Designing a minibinder against a Deinococcus DUF6960 family protein

How can a small helical protein grip a surface where aromatic rings, histidines and charges of both signs lie close together, many of them on loops? It has to cover the oily groups while giving a partner to each polar group it takes out of water. That is the problem posed by this site on a DUF6960 family protein from Deinococcus.

Target sequence: MEKVRRFGLYPWFEEHGVHLVHSDDLDAWRALGPYGRVFELLGEEGEYLALGYGDQIFWVRPELWRELRDVPFGVGDRVQTQDRIEGIIYEALWHHQHEQAFYLILKQGRRTTKRYSKYDLT

Starting binder, 66 residues: QFSEEELEELEDAAAVLENIIGNAGENGSRERMREIFERYAKDMGYSSRVIAIMLKIFDRLIRERQ

The predicted pose of the binder on its target:
Amino acid sequence: MEKVRRFGLYPWFEEHGVHLVHSDDLDAWRALGPYGRVFELLGEEGEYLALGYGDQIFWVRPELWRELRDVPFGVGDRVQTQDRIEGIIYEALWHHQHEQAFYLILKQGRRTTKRYSKYDLT
Amino acid sequence: QFSEEELEELEDAAAVLENIIGNAGENGSRERMREIFERYAKDMGYSSRVIAIMLKIFDRLIRERQ
């Protein structure tokens, strides 16, 4: 029995306050633009959650965290399409109407633009 | 006049627009909401046509609600 991976949203605006994001992470957080991105919850320490997005980790306060259900993959995961194309997820975004994550993948180091759902990947 | 893909993009854009407005609260900046929407739409890979249409709708909705 392995650890269950947890995913969620952090719909942050500057007006919510910069104090919600650890000061060491704030510049990278702004550069990423966190709204609508699907983060992995990697852990908790004190008053902060550790949110992963590929090789980046952001320490944030829990106030805006919205956990999602039925999200099987995150940024950085190696996946295969039904066409037997192998790739690495480089973006994970929440499709608000369908209430599911959509993914973009790298093929051989090149970004592609097709949007994949969990049903399109293994 | 819209493809099936464009119709789906418009539906999500409307849903995310409502989500952005709801999460921004009364202190939310119109310009910041617009920037967040535009970035989301571009990262999601929506066509420039859909983005332009939704930005016009967004600007109208924000003006009428503020």

Every structure and outcome described here is computed, and none is measured. Each round mutates the current lead, initially the starting binder, and is judged against it. The binder meets the target through its first two helices and the loops that follow them.

Round 1. What does Glu8Lys/Glu9Ile/Arg32Gln do? In the first helix, Glu8 grazes the target's His98 and Glu9 forms a salt bridge with its Arg115. In the second, Arg32 lies against the target's Phe13 and Glu14 and pairs with its Glu15.

Prediction: The variant ranks far lower, and its position on the target is uncertain. Neither isoleucine nor glutamine can form a salt bridge, which may explain the loss, but the mutations cannot be judged separately.

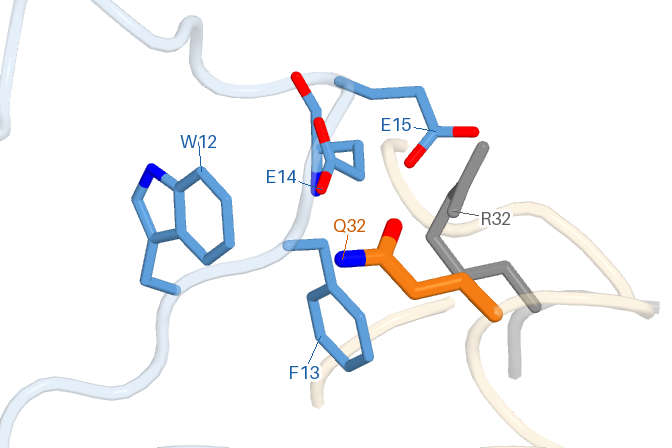
Arg32Gln near the target's Trp12, Phe13, Glu14 and Glu15, with the old side chain in gray, the new one in orange and target residues in blue. Here and below, any dashes link polar atoms that lie close in one sampled model; a bond that most other predictions lack is treated as absent in the text.

Round 2. Met44, at the end of the second helix, rests against the target's Leu93, His95, Phe102 and Arg115, and its backbone hydrogen-bonds to that arginine. How does Met44Ile fare?

Prediction: Predicted affinity decreases sharply, and no reliable binding mode emerges. Both residues are hydrophobic, so shape probably matters: methionine is long and flexible, whereas isoleucine branches beside the backbone and reaches less far.

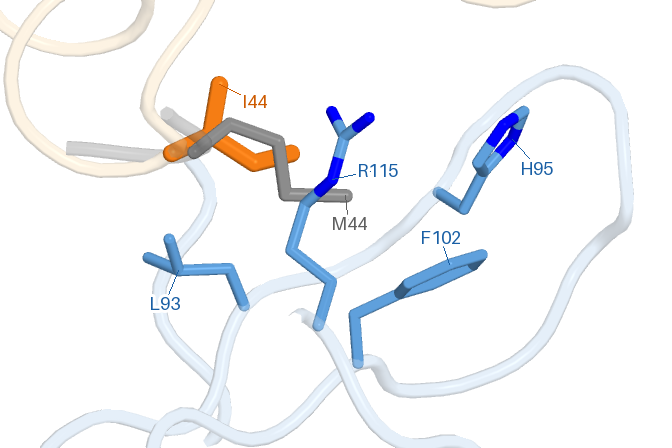
Met44Ile with the target's Leu93, His95, Phe102 and Arg115.

Round 3. What follows from Glu11Ile/Asp12Glu/Met44Gln? In the first helix, Glu11 touches the target's Gln97, and Asp12 hydrogen-bonds to its His95 and to the backbone of its His96 and Gln97. Met44 occupies the patch around the target's Leu93.

Prediction: This design ranks far lower and cannot be placed with confidence. The extra carbon of glutamate may misalign the hydrogen bonds at position 12, and glutamine brings a polar amide to a largely oily patch. Any of the mutations could be responsible.

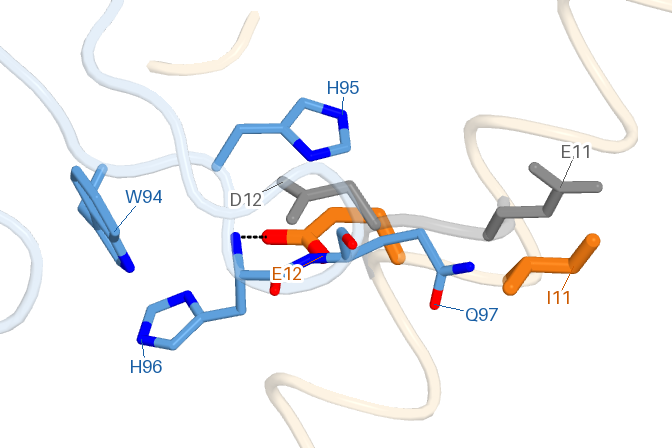
Asp12Glu and Glu11Ile beside the target's Trp94, His95, His96 and Gln97.

Round 4. In the second helix, Ile36 contacts the target's Phe13 and Tyr35, while Tyr40 leans on its His96 and hydrogen-bonds to the backbone of its Trp94. What is the effect of Ile36Leu/Tyr40Arg?

Prediction: Predicted affinity decreases greatly, leaving no dependable model of the complex. Trading an aromatic ring for a flexible cation is the more drastic change, although leucine's different branching could also contribute.

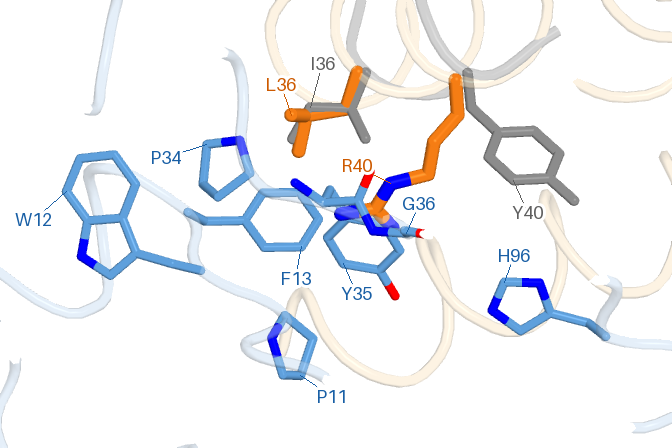
Tyr40Arg and Ile36Leu, with the variant laid onto the earlier design's pose, near the target's Phe13, Tyr35 and His96.

Round 5. How does Arg39Lys/Met44Asp compare? Arg39, in the second helix, hydrogen-bonds to the backbone of the target's Ala31 and Leu32, close to the like charge of its Arg37. Met44 again starts against the target's Leu93 and Phe102.

Prediction: It ranks far lower, with its placement unresolved. Aspartate would put a charge against hydrophobic groups, and lysine lacks arginine's broad hydrogen-bonding head. Every replacement of Met44 tried has accompanied a large loss, though only isoleucine is tested alone.

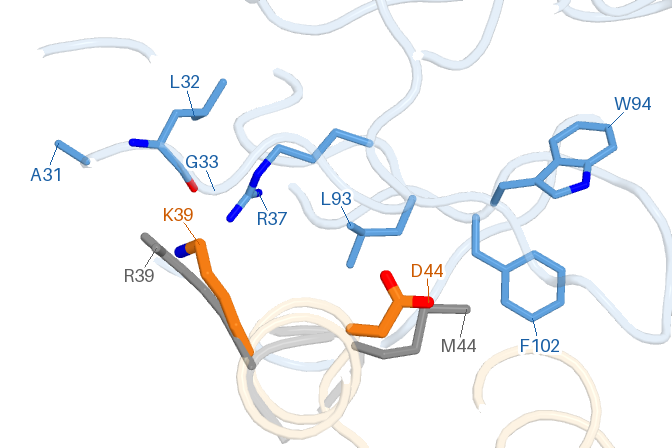
Met44Asp and Arg39Lys, with the variant laid onto the earlier design's pose, near the target's Ala31, Leu32, Arg37, Leu93 and Phe102.

Round 6. Asn27, in the loop between the helices, brushes the target's Glu15. Tyr46, just after the second helix, lies against the target's Arg115. What does Asn27Ser/Tyr46Phe bring?

Prediction: The variant ranks lower, and its binding mode is uncertain. The old contacts do not clearly explain why; the asparagine amide or the tyrosine hydroxyl may help hold a loop in shape.

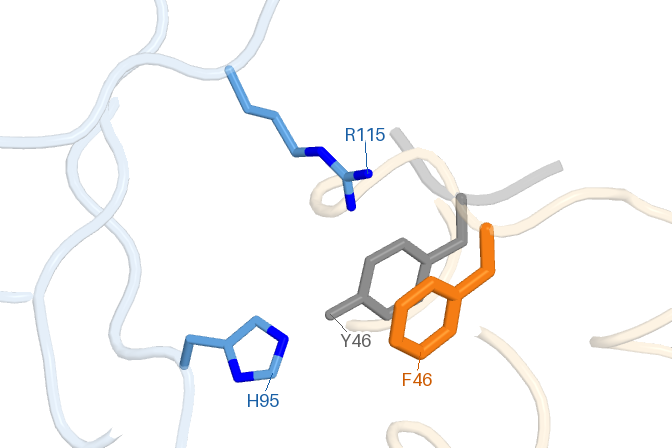
Tyr46Phe beside the target's His95 and Arg115.

Round 7. What happens with Gly25Pro/Ile36Val? Gly25, in the loop between the helices, has no consistent contact with the target, and Ile36 sits against the target's Phe13 and Tyr35.

Prediction: Predicted affinity increases, and this design becomes the current lead. Pro25 meets the target's Phe13, Glu15 and His16, while Val36 keeps both aromatic partners. Proline plausibly adds contact surface and stiffens the loop, but the smaller valine may share the credit.

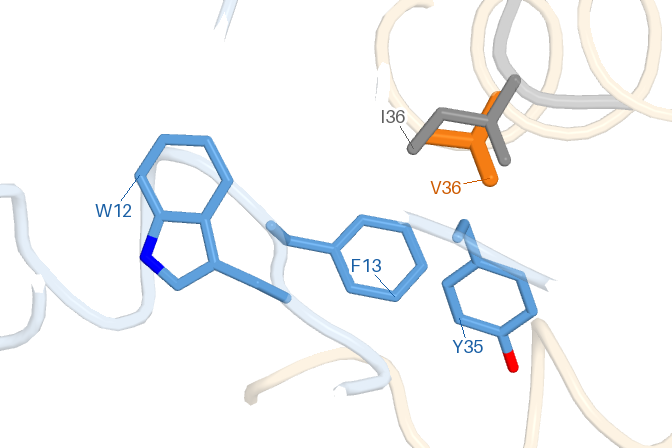
Ile36Val with the target's Trp12, Phe13 and Tyr35.

Round 8. Asp12 bonds to the target's His95 and the neighbouring backbone, Val36 touches its Phe13 and Tyr35, and Arg39 bonds to the backbone of its Ala31. Where does Asp12Lys/Val36Thr/Arg39His rank?

Prediction: It ranks far lower, and no trustworthy complex is found. Each mutation is a suspect: lysine cannot accept hydrogen bonds as aspartate does, threonine sets a hydroxyl against aromatic rings, and histidine has less reach than arginine.

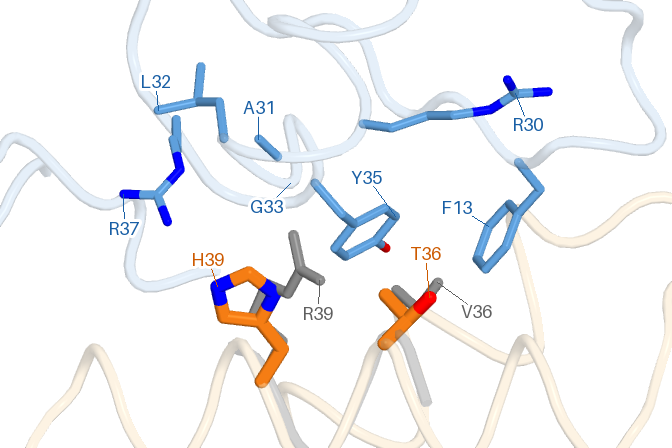
Arg39His and Val36Thr near the target's Phe13, Ala31, Leu32, Tyr35 and Arg37.

Round 9. What does Asp12Asn do alone? The aspartate lies against the target's His95, hydrogen-bonding to it and to the backbone of the target's His96 and Gln97.

Prediction: The design ranks higher and takes over as the current lead. Asn12 keeps those bonds and also rests against the target's Gln97. A neutral amide of the same length probably costs less to remove from water. This fits the losses in variants carrying the longer, charged glutamate and lysine.

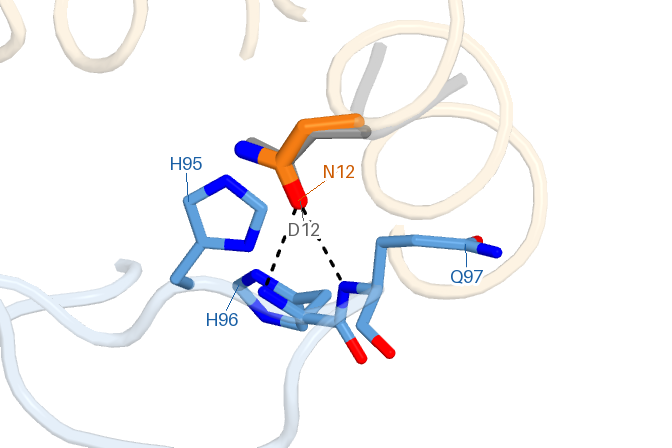
Asp12Asn with the target's His95, His96 and Gln97.

Round 10. Pro25 touches the target's Phe13, Glu15 and His16, and Met33, in the second helix, also touches that Phe13. What comes of Pro25Lys/Met33Phe?

Prediction: Predicted affinity decreases. Lys25 makes no lasting contact, while Phe33 meets the target's Phe13 and Glu15. Contacts shift around the target's Tyr35, which gains packing partners but loses hydrogen bonds to the backbone of the binder's Asn19 and Ile20. The binder's Ala15 also leaves the target's His96. Losing proline is a likely cause, though the bulky phenylalanine may contribute.

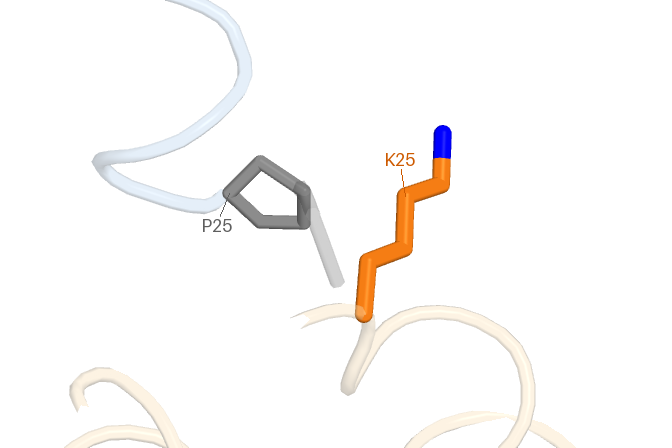
Pro25Lys, with the old binder laid onto the new pose and no target residue close enough to be drawn.

Round 11. Glu11 now only skims the target's Gln97. What is the result of reversing its charge with Glu11Arg?

Prediction: The variant ranks lower. Arg11 settles against the target's Gln97, and the binder's Glu8 gains a hydrogen bond to the target's His98. These added contacts do not account for the decline.

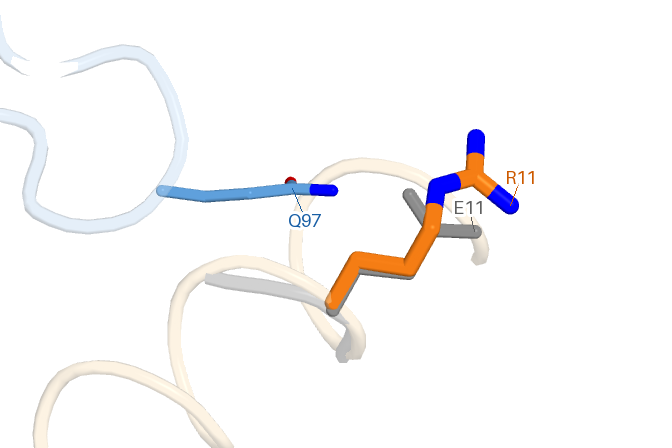
Glu11Arg next to the target's Gln97.

Round 12. How does Val16Ala/Asn19Asp/Asn23Ser fare along the first helix? Val16 and Asn19 touch the target's His96, and both asparagines hydrogen-bond to its Tyr35. Asn23 also meets the target's Pro11 and bonds through its own backbone to the target's His16.

Prediction: Predicted affinity increases, making this the current lead. Ala16 and Asp19 still touch the target's His96. Asp19 keeps a hydrogen bond to the target's Tyr35 and adds a salt bridge to its Arg66, while Ser23 trades Tyr35 for a hydrogen bond to the same arginine. Engaging Arg66 probably outweighs the losses elsewhere, which include the salt bridge from the binder's Glu9 to the target's Arg115.

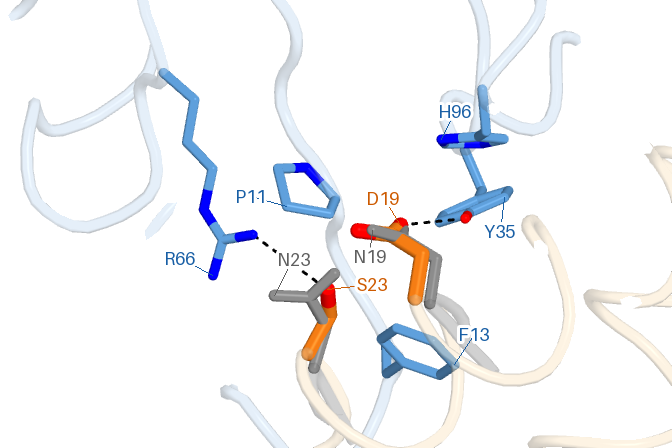
Asn23Ser and Asn19Asp with the target's Pro11, Phe13, Tyr35, Arg66 and His96.

Round 13. In this lead, Glu11 still makes only glancing contact with the target's Gln97. What does Glu11Arg do here?

Prediction: The ranking is essentially unchanged, and the lead keeps Glu11. Arg11 again lies against the target's Gln97. Taken with round 11, this suggests that closer contact at this edge offers little.

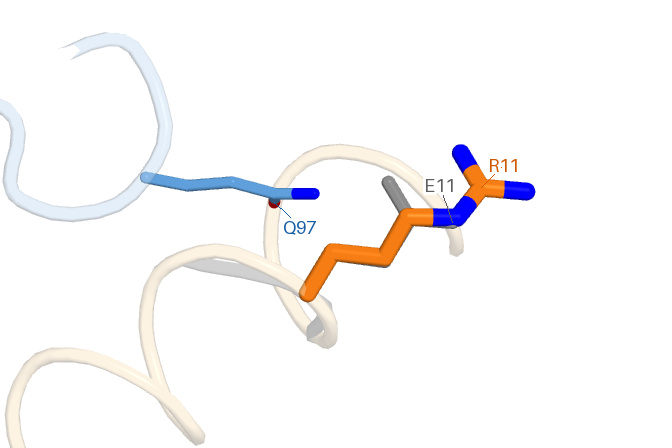
Glu11Arg beside the target's Gln97.

Round 14. Ile20, in the first helix, rests on the target's Phe13 and Tyr35, and Ala24, just past the helix, touches the same Phe13. What follows from Ile20Leu/Ala24Gly?

Prediction: Predicted affinity decreases steeply. Leu20 keeps both rings as partners and adds a backbone hydrogen bond to the target's Tyr35, but Gly24 only grazes its Phe13 and His16. The binder's Ser29 loses a hydrogen bond to the target's Glu15, while Glu9 regains its salt bridge. Glycine may uncover Phe13 and loosen the loop, although leucine's share is unknown.

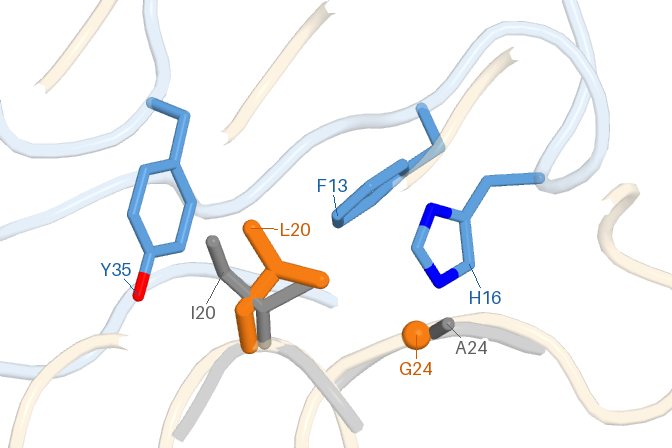
Ile20Leu and Ala24Gly near the target's Phe13, His16 and Tyr35.

Round 15. Ala16 touches the target's His96. What happens when Ala16Val restores the original residue?

Prediction: The variant ranks about level, so Ala16 stays. Val16 reaches the target's Tyr35 as well as its His96, and other contacts are exchanged without net benefit. The gain in round 12 therefore probably comes from positions 19 and 23.

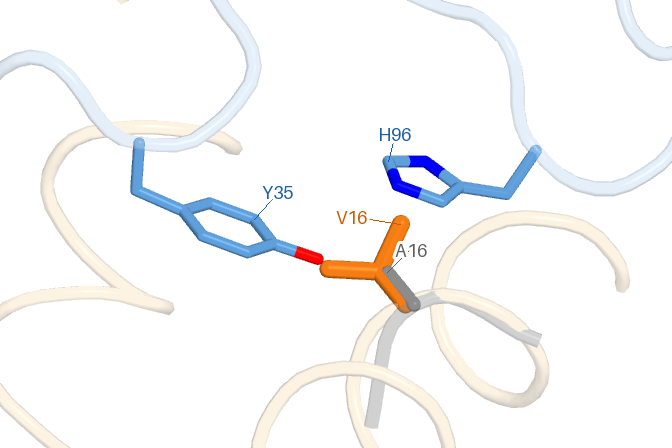
Ala16Val with the target's Tyr35 and His96.

Round 16. Glu9 has no persistent target partner in the current lead. What is the effect of Glu9Leu?

Prediction: The design ranks lower. Leu9 makes only faint contact with the target's Arg115. Glutamate may supply a useful attraction to that arginine even without a stable salt bridge, which would also fit the loss with isoleucine in round 1.

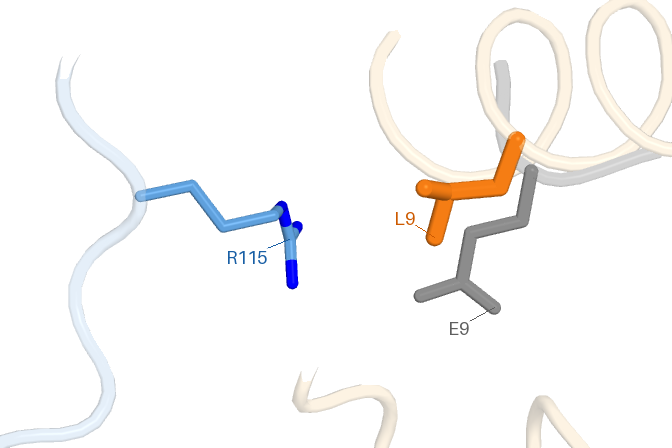
Glu9Leu near the target's Arg115.

Round 17. How does Ala15Lys/Asp19Ser compare? Ala15, in the first helix, lies against the target's His96 and Gln97. Asp19 touches that His96, hydrogen-bonds to the target's Tyr35 and pairs with its Arg66.

Prediction: Predicted affinity decreases. Lys15 keeps alanine's partners, but Ser19 retains only the bond to the target's Tyr35, and the binder's Ser23 also lets go of the target's Arg66. Losing that arginine is the likeliest cause, though an effect of lysine cannot be excluded.

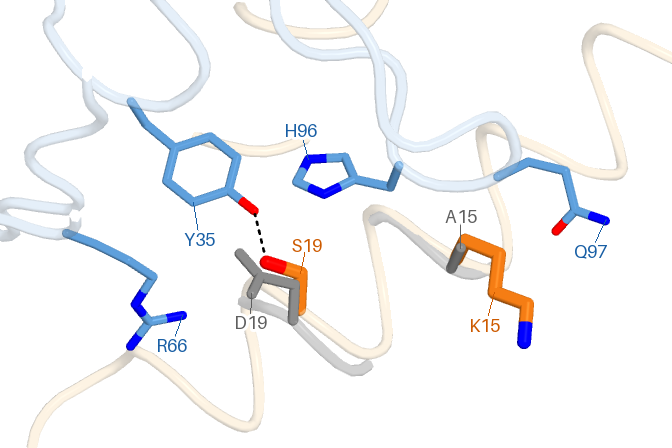
Asp19Ser and Ala15Lys with the target's Tyr35, Arg66, His96 and Gln97.

The best design overall comes from round 12 and carries Asp12Asn/Val16Ala/Asn19Asp/Asn23Ser/Gly25Pro/Ile36Val. It ranks far higher than the starting binder, and its interface is predicted with confidence.

Final sequence: QFSEEELEELENAAAALEDIIGSAPENGSRERMREVFERYAKDMGYSSRVIAIMLKIFDRLIRERQ

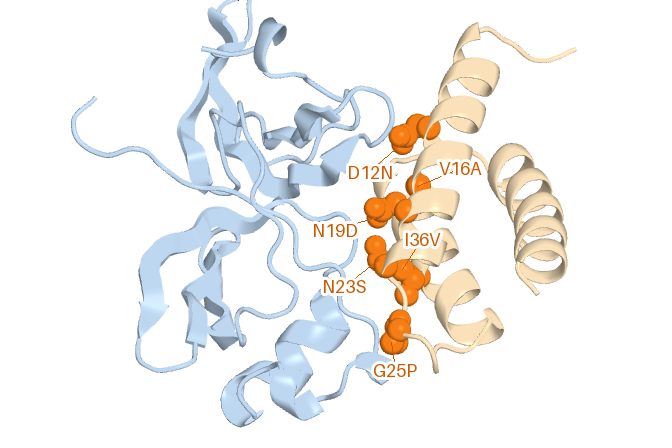
The whole final complex, with the target in pale blue, the binder in pale orange and side chains that differ from the start as orange spheres.

What, then, does this target want? The predictions favor compact hydrophobic residues around its Phe13 and Tyr35, supplied by the binder's Ile20, Ala24, Pro25 and Val36. They favor a short, neutral amide at binder position 12 for the target's His95 and adjacent backbone, and Asp19 with Ser23 for its Arg66. Binder position 16 accepts alanine or valine.

In the second helix, the models favor flexible, unbranched Met44 against the target's Leu93. They also support keeping Arg32 for the target's Glu15, and Arg39 and Tyr40 for its backbone, although these are only changed alongside other residues.

The predictions argue against branched or polar residues at binder position 44, long charged ones at 12, a hydrophobic residue at 9, and glycine at 24 or the loss of proline at 25. Several of these warnings rest on combined mutations, so they are less certain than the evidence against Met44Ile and Glu9Leu.